# Editing a minibinder against ribosomal protein uL23

A tyrosine in a short helix near the N-terminus is the landmark of this site on bacterial uL23, a protein of the large ribosomal subunit. The starting design, a 93-residue helical minibinder, surrounded it with side chains from two helices.

Target sequence: MISSYDIVRTLLRTEKGTHIEPERKYLFQVSKAANKVQIKKAVEEIYSVKVQDVNTGILPGKQKRVRQEYGYTPDWKKAIVTLKEGFKIDVT

Starting binder: SSEEAKQLRRRLLRRMMDAQFRVIQSDLSERRQERLIRQLRDDFRLLEQAMSAAAAGGGFDPDAAERAFNALLRAFLRRFRRQLRLEAEAAQQ

Modelled complex:
């Protein structure tokens, strides 16, 4: 059985700090094998939020496809998760 | 109760993920980060299983579960601080 923390590695504080947070969009590092449904459910479980949409693959702006360090190929990818109105994630 | 256990589990899960976030935002190499995160996840998975079993048996003790989580978090933070120290020493050379 795959747990939510096997799907989501972390919320990223891109750039370190994401300028996309004001639009209810959050950048996550997720399992490379995870589909959008798994990502949605995992994020909702971990952060107690409702997810509107999940986008994986080529990311807009500075979050375009981020290559991992040369010589290391982790099982992770990037996802932009859009929350339903009224939800936010506070990082501490 | 089963609902009490689920609520506590979600709170502890969030605390674990916040701790992972701190590791990923640190200056540690990716290799050191992954090692710390794997250890934390493995410890949490065992606690999660114990909480689920206790809730199913009707003997769930939230204070004991929280104490167990605090212990695993303390061990993780000690390892994290050790790795930060090692990374800083390597950077000074």
């Amino acid at each position: 059985m795959i747990s939510s923390y096997d799907i989501v590695r972390t919320l990223l504080r891109t750039e370190k700090g994401t300028h996309i947070e004001p639009e209810r969009k959050y950048l996550f590092q997720v399992s490379k094998a995870a589909n959008k449904v798994q990502i949605k459910k995992a994020v909702e479980e971990i952060y107690s939020v409702k997810v509107q949409d999940v986008n994986t693959g080529i990311l807009p702006g500075k979050q375009k496809r981020v290559r991992q360090e040369y010589g290391y190929t982790p099982d992770w990818k990037k996802a932009i998760v859009t929350l339903k109105e009224g939800f936010k994630i506070d990082v501490t | 109760s089963s609902e009490e256990a689920k609520q506590l589990r979600r709170r502890l899960l969030r605390r674990m993920m916040d701790a992972q976030f701190r590791v990923i935002q640190s200056d540690l190499s990716e290799r050191r980060q992954e090692r710390l995160i794997r250890q934390l996840r493995d410890d949490f998975r065992l606690l999660e299983q114990a909480m689920s079993a206790a809730a199913a048996g009707g003997g769930f003790d939230p204070d004991a579960a929280e104490r167990a989580f605090n212990a695993l978090l303390r061990a993780f933070l000690r390892r994290f601080r050790r790795q930060l120290r090692l990374e800083a020493e390597a950077a000074q050379q």

That tyrosine, the target's Tyr5, lay against binder Leu13, Met16, Arg41, Phe44, Arg45 and Glu48. The binder's first helix also reached the target's Ile46, Tyr47 and the strand running from Arg9 to Arg13.

All structures and binding outcomes here came from computation, and none was measured. A script chose the edits, and each trial was built on and compared with the current lead, meaning the best design up to that point. Edited positions always belong to the binder.

## Trial 1: Glu30Tyr

In simulations of the complex, the Glu30Tyr variant was predicted to bind more favorably than the starting design. Glu30, in the second helix, had touched the target's Tyr72 but sat near its like-charged Glu69. The tyrosine kept the Tyr72 contact, reached the target's Pro74 and Trp76, and hydrogen-bonded to the backbone of Thr73 and Asp75. Relief of repulsion, the added contacts or both may explain the gain. This became the current lead.

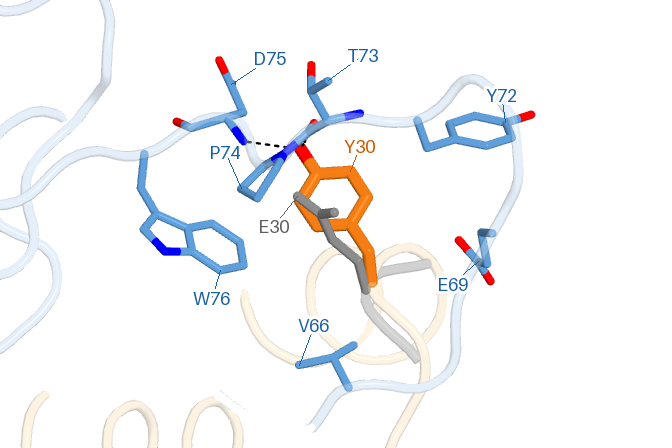
Glu30Tyr near target Glu69, Tyr72, Pro74 and Trp76, with the old side chain gray, the new one orange and target residues blue. Only one of the repeated predictions is pictured each time, with dashes for its possible hydrogen bonds; a bond that most other predictions lack is treated as absent in the text.

## Trial 2: Leu28Met and Phe44Ile

For the Leu28Met and Phe44Ile variant, predicted binding was much worse. Loop position 28 made no lasting target contact with either side chain. Phe44 had rested against the target's Tyr5, whereas isoleucine only grazed it. Losing the ring is the likelier cause, though the edits were not separated. Neither was kept.

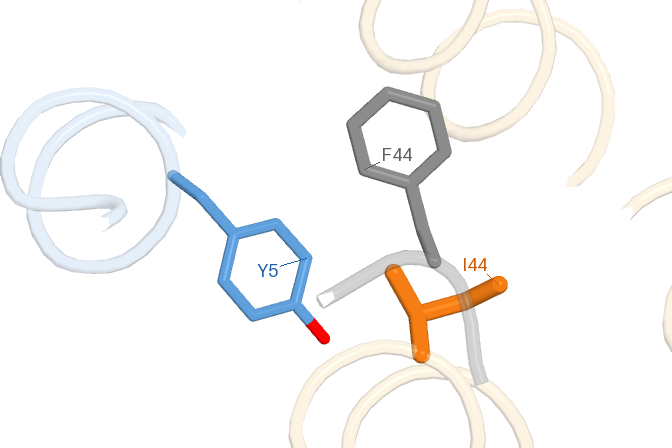
Phe44Ile beside target Tyr5.

## Trial 3: Ile24Ala and Glu48Asp

Making Ile24Ala and Glu48Asp together sent predicted binding up. Ile24, in the first helix, had only skimmed the target's Thr10 and Leu12, as did alanine. Asp48 preserved the glutamate's hydrogen bond and packing with target Tyr5. Elsewhere, binder Phe21 gained contact with target Leu11 and Val91, and binder Arg14 traded a backbone hydrogen bond at target Ile46 for one at Asp90. The shorter side chains may have let the binder settle differently. Both entered the current lead.

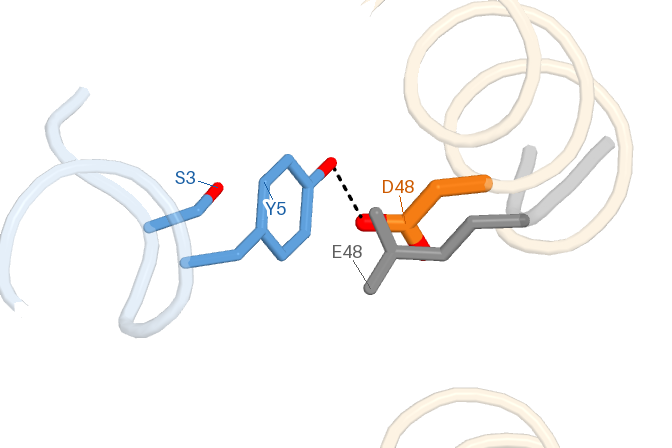
Glu48Asp with target Ser3 and Tyr5.

## Trial 4: Phe44His and Arg45Val

My read of the prediction for Phe44His with Arg45Val was a probable large loss in affinity. Both original residues had lain against the target's Tyr5, and Arg45 had formed a salt bridge with its Asp6. The variant could not be placed reliably, so its contacts are unknown. Histidine is more polar than phenylalanine and valine cannot form a salt bridge, so either could have hurt. Both were dropped.

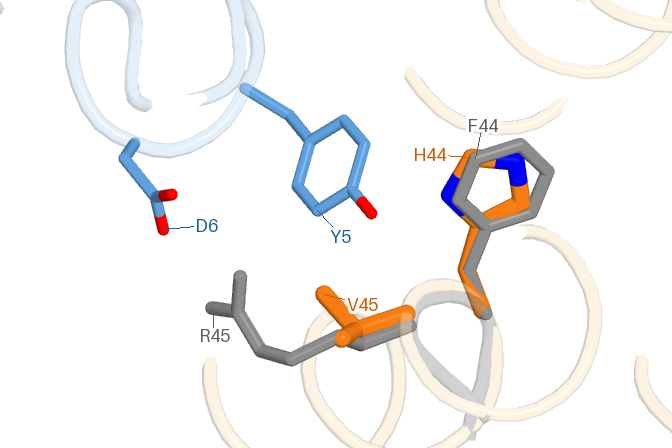
Phe44His and Arg45Val laid onto the earlier pose, near target Tyr5 and Asp6.

## Trial 5: Met17Leu and Gln25Arg

Met17Leu with Gln25Arg weakened predicted binding. Leucine touched the target's Tyr5 and Ile46, just as methionine had. Gln25 had made only faint contact, while arginine hydrogen-bonded to the backbone of target Leu11 but came close to target Arg13. That charge repulsion may have contributed, as may the loss of the binder's contacts with target Asp90 and Val91. The current lead stood.

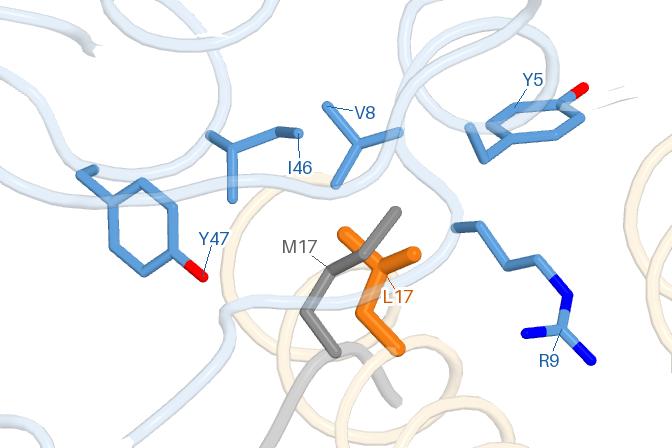
Met17Leu among target Tyr5, Val8, Ile46 and Tyr47.

## Trial 6: Phe21Tyr

With Phe21Tyr, the modelled binder appeared to hold the target about as tightly. The ring still met the target's Leu11 and Val91, though no longer Leu12. The added hydroxyl found no hydrogen-bond partner on the target, which may be why it brought no benefit. Phe21 stayed.

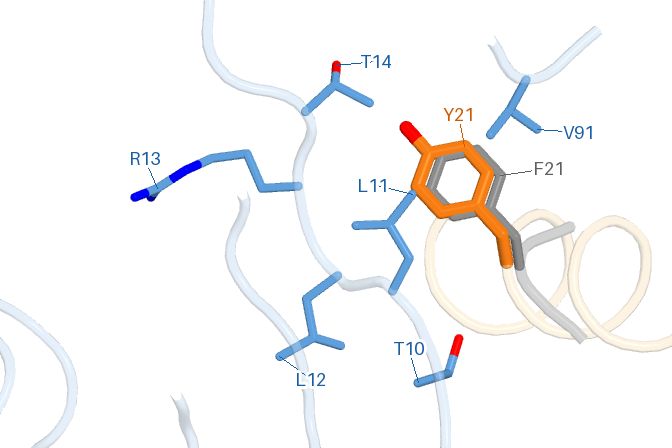
Phe21Tyr near target Leu11, Leu12 and Val91.

## Trial 7: Gln7Arg and Met16Leu

The Gln7Arg and Met16Leu variant was predicted to bind less favorably than the current lead. Position 7 had no persistent target contact before or after, and leucine took over methionine's contact with target Tyr5. These local contacts do not explain the drop, although the binder also lost its hold on target Asp90 and Val91. Neither edit was retained.

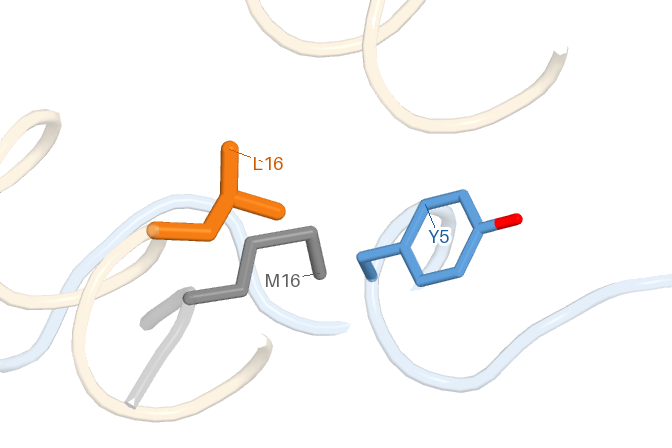
Met16Leu beside target Tyr5.

## Trial 8: Arg41Thr

For Arg41Thr, the computed interface was far worse. Arg41, in the second helix, had leaned on the target's Tyr5 and Trp76, and without it no trustworthy arrangement of the complex emerged. Arginine offers aromatic rings a long chain and a flat, charged tip, which short, branched threonine probably could not replace. Arg41 remained.

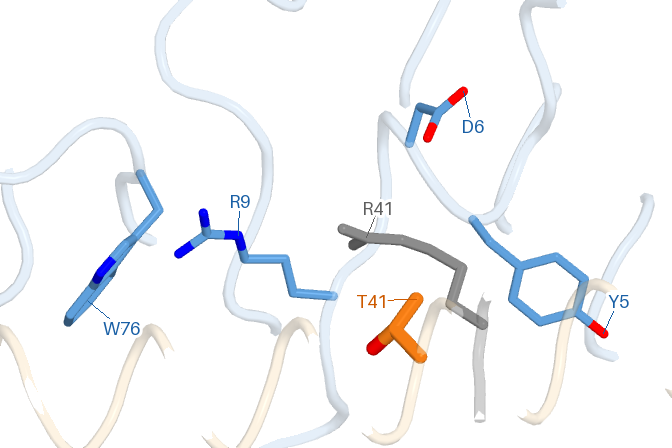
Arg41Thr with target Tyr5, Asp6, Arg9 and Trp76.

## Trial 9: Arg14Met and Arg41Gln

Introducing Arg14Met and Arg41Gln brought predicted binding down sharply. Methionine kept Arg14's contact with the target's Tyr47 but could not reproduce its hydrogen bond to the Asp90 backbone. Gln41 hydrogen-bonded to the backbone of target Tyr5 but gave up the packing against Tyr5 and Trp76. Given trial 8, position 41 could account for much of this, so the cost of Met14 is unclear. Both were discarded.

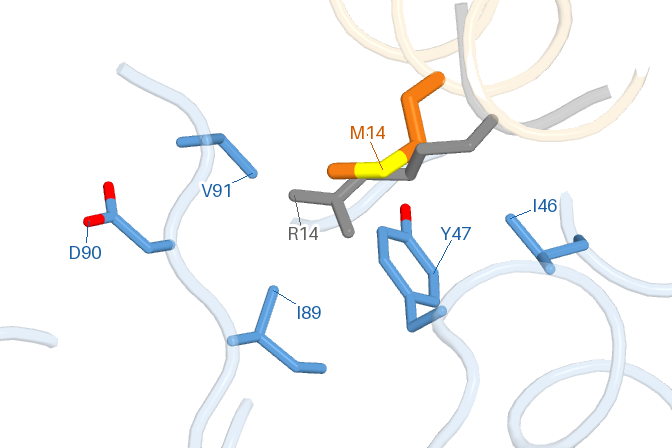
Arg14Met near target Ile46, Tyr47, Asp90 and Val91.

## Trial 10: Tyr30Asp and Glu34Asp

I read the prediction for Tyr30Asp with Glu34Asp as probably no real difference in affinity. Asp30 gave up the tyrosine's packing against target Tyr72 and Pro74, only brushing Arg67 and Tyr72. Position 34 exchanged its salt bridge with target Arg9 for hydrogen bonds to target Tyr72 and Trp76. The changes may have offset each other, and a ring at 30 was apparently dispensable in this pairing. The current lead was unchanged.

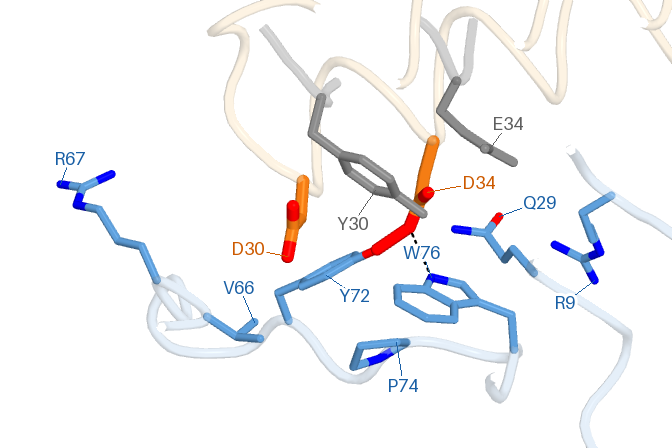
Tyr30Asp and Glu34Asp near target Arg9, Arg67, Tyr72 and Trp76.

## Trial 11: Arg14Ile and Gln33Asn

Arg14Ile with Gln33Asn greatly weakened computed binding. Isoleucine lost both the contact with target Tyr47 and the hydrogen bond to the Asp90 backbone, and scarcely reached Ile46. Asn33 hydrogen-bonded to target Arg9, which glutamine had only grazed. The loss of Arg14's reach and polar tip seems the likelier cause, though it was not isolated. Neither edit was kept.

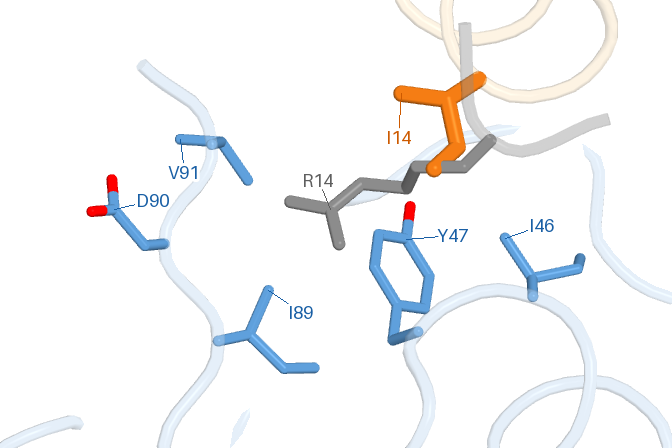
Arg14Ile near target Ile46, Tyr47 and Asp90.

## Trial 12: Ala24Val

With Ala24Val, the modelled binder appeared to grip the target about as tightly. Where alanine had skimmed the target's Thr10 and Leu12, valine nestled against its Gln29. Meanwhile, binder Phe21 lost contact with target Leu11 and Val91, so the extra bulk seems to have traded one contact for others. Ala24 stayed.

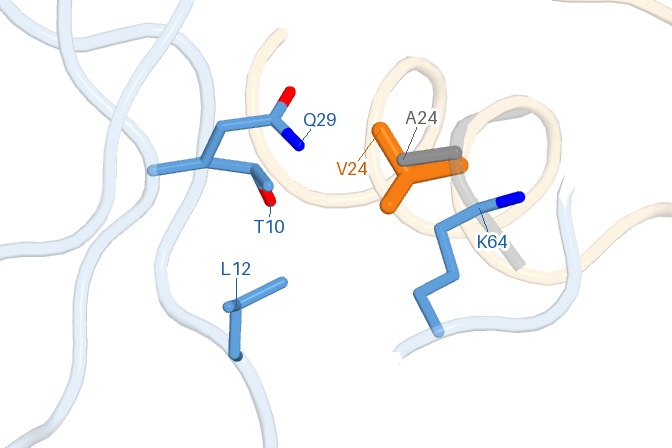
Ala24Val near target Thr10, Leu12 and Gln29.

## Trial 13: Ala24Gly and Tyr30Met

In simulations, the Ala24Gly and Tyr30Met variant was predicted to bind less favorably than the current lead. Neither new residue kept a stable target contact, so alanine's light touch and tyrosine's packing against target Tyr72 and Pro74 both disappeared. Glycine also tends to destabilize helices. Since position 30 had tolerated aspartate in trial 10, the missing ring may not be the whole explanation. Both edits were dropped.

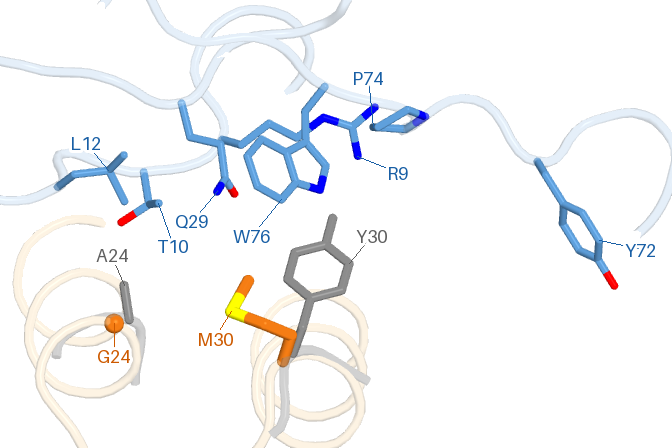
Ala24Gly and Tyr30Met with target Thr10, Leu12, Tyr72 and Pro74.

## Trial 14: Met16Asp and Glu34Leu

For Met16Asp with Glu34Leu, predicted binding was much poorer. Met16 had lain against the target's Tyr5, and Glu34 had paired with its Arg9. The variant's placement was too uncertain to read new contacts. It put a charge at a nonpolar contact and removed one from a salt bridge, and either could have been costly. The current lead stood.

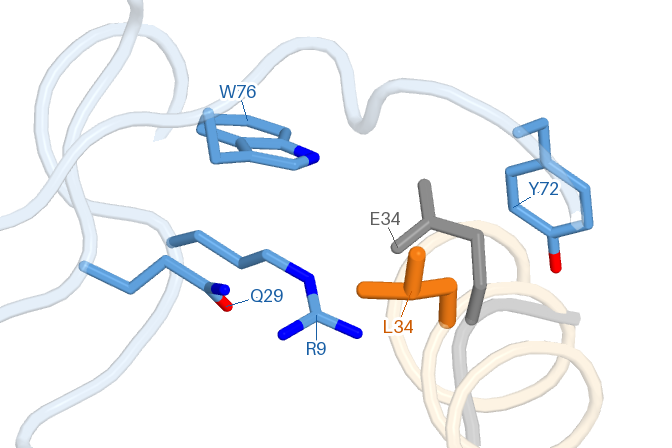
Glu34Leu laid onto the earlier pose, near target Arg9, Tyr72 and Trp76.

## Trial 15: Arg45Leu

Making Arg45Leu alone lowered predicted binding steeply. Leucine found the target's Ile2 but lost arginine's packing against Tyr5 and its salt bridge with Asp6. The bridge between binder Arg9 and target Glu45 went too. A hydrophobic contact was apparently a poor substitute for a side chain that served both the ring and the neighboring acid. Arg45 remained.

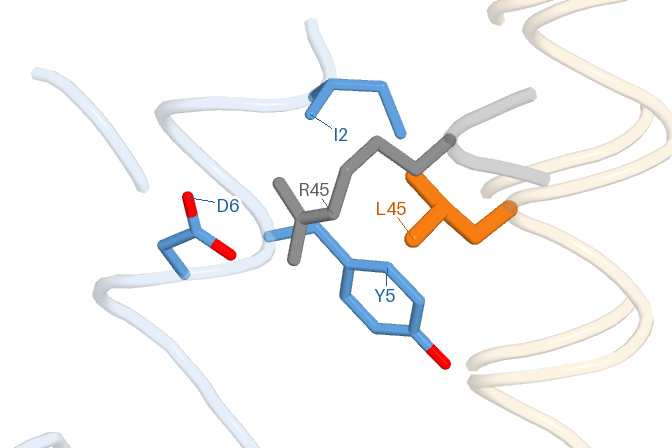
Arg45Leu with target Ile2, Tyr5 and Asp6.

## Trial 16: Met17Phe and Glu34Asp

The prediction for Met17Phe with Glu34Asp read to me as a probable gain in affinity. Phenylalanine kept methionine's contacts with the target's Tyr5 and Ile46 and added Val8 and Thr10. Asp34 maintained the salt bridge with target Arg9. Fuller packing by the ring is a plausible reason, but neither edit was tested alone. Both joined the current lead.

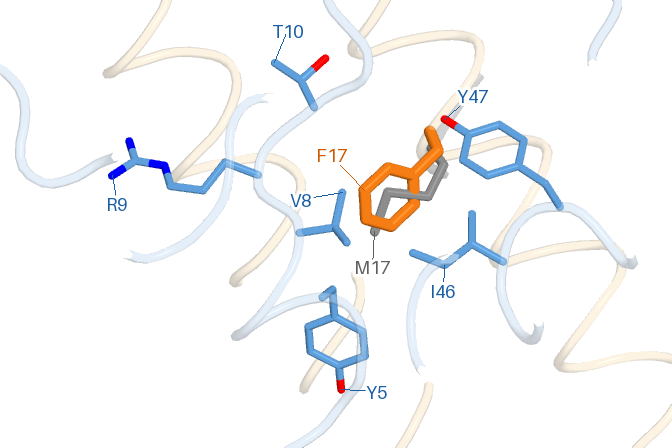
Met17Phe among target Tyr5, Val8, Thr10 and Ile46.

## Trial 17: Gln25Glu and Ser52Arg

Gln25Glu with Ser52Arg severely weakened modelled binding. Gln25 had been hydrogen-bonding to the backbone of target Leu12, whereas glutamate, which lacks an amide donor, made no lasting contact. Arg52 just reached target Glu45, where serine had had no steady partner. The binder also shifted position, taking its Phe17 off target Thr10, so blame is hard to assign. Neither edit was retained.

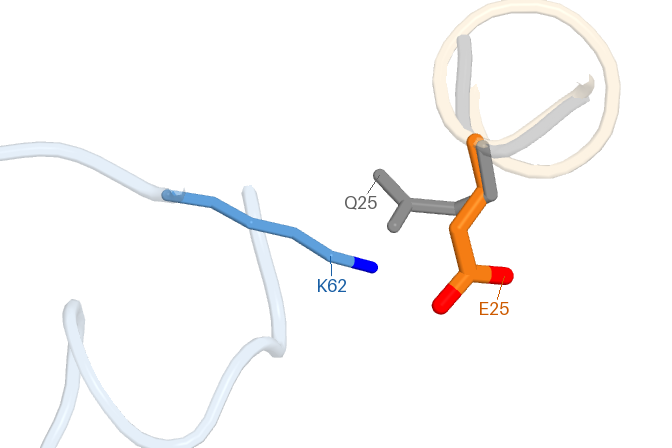
Gln25Glu with target Lys62, the old binder laid onto the new pose.

## Trial 18: Tyr30Phe and Glu87Pro

With Tyr30Phe and Glu87Pro, the binder appeared to bind about as tightly in the prediction. Tyr30's contacts had become faint in the current lead, and phenylalanine settled against target Trp76, suggesting that the hydroxyl mattered little by then. Position 87, in the third helix, had no steady target contact either way. Neither edit was adopted.

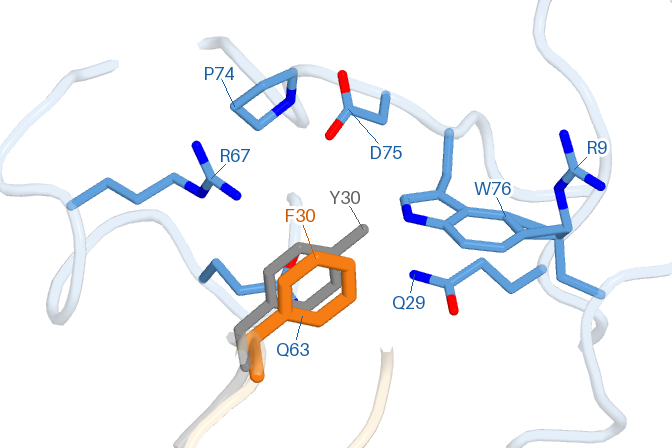
Tyr30Phe near target Arg9, Gln29, Pro74 and Trp76.

## The best design and what the target wants

The best design came from trial 16 and carried Met17Phe, Ile24Ala, Glu30Tyr, Glu34Asp and Glu48Asp. Its predicted binding was far better than the starting design's, and its interface was modelled with confidence.

Final binder: SSEEAKQLRRRLLRRMFDAQFRVAQSDLSYRRQDRLIRQLRDDFRLLDQAMSAAAAGGGFDPDAAERAFNALLRAFLRRFRRQLRLEAEAAQQ

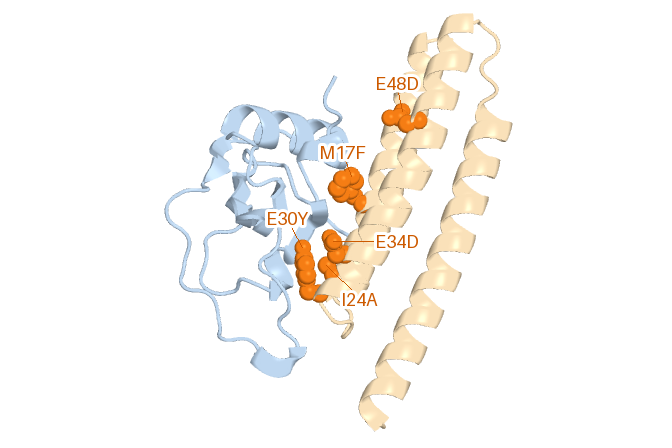
The final complex, with the target pale blue, the binder pale orange and side chains that differ from the start as orange spheres.

The predictions favored enclosing the target's Tyr5 with nonpolar side chains at binder positions 13, 16, 17 and 44, arginines at 41 and 45, and a hydrogen-bonding acid at 48. The two arginines had the clearest support, since a single replacement of either caused a large predicted loss.

Along the binder's first helix, the predictions favored Arg14 reaching target Tyr47 and the Asp90 backbone, phenylalanine at 17, an aromatic ring at 21, a small residue such as alanine at 24, and neutral glutamine at 25. In the second helix they favored an acid at 34, near target Arg9. Much of that evidence came from paired edits. At position 30, near target Glu69, they preferred tyrosine to glutamate, but accepted phenylalanine or aspartate in combination with other edits.

The changes the predictions argued against were replacing the arginines at 14, 41 or 45 and, more tentatively, removing Phe44, putting a charge at 16 or 25, or using glycine at 24.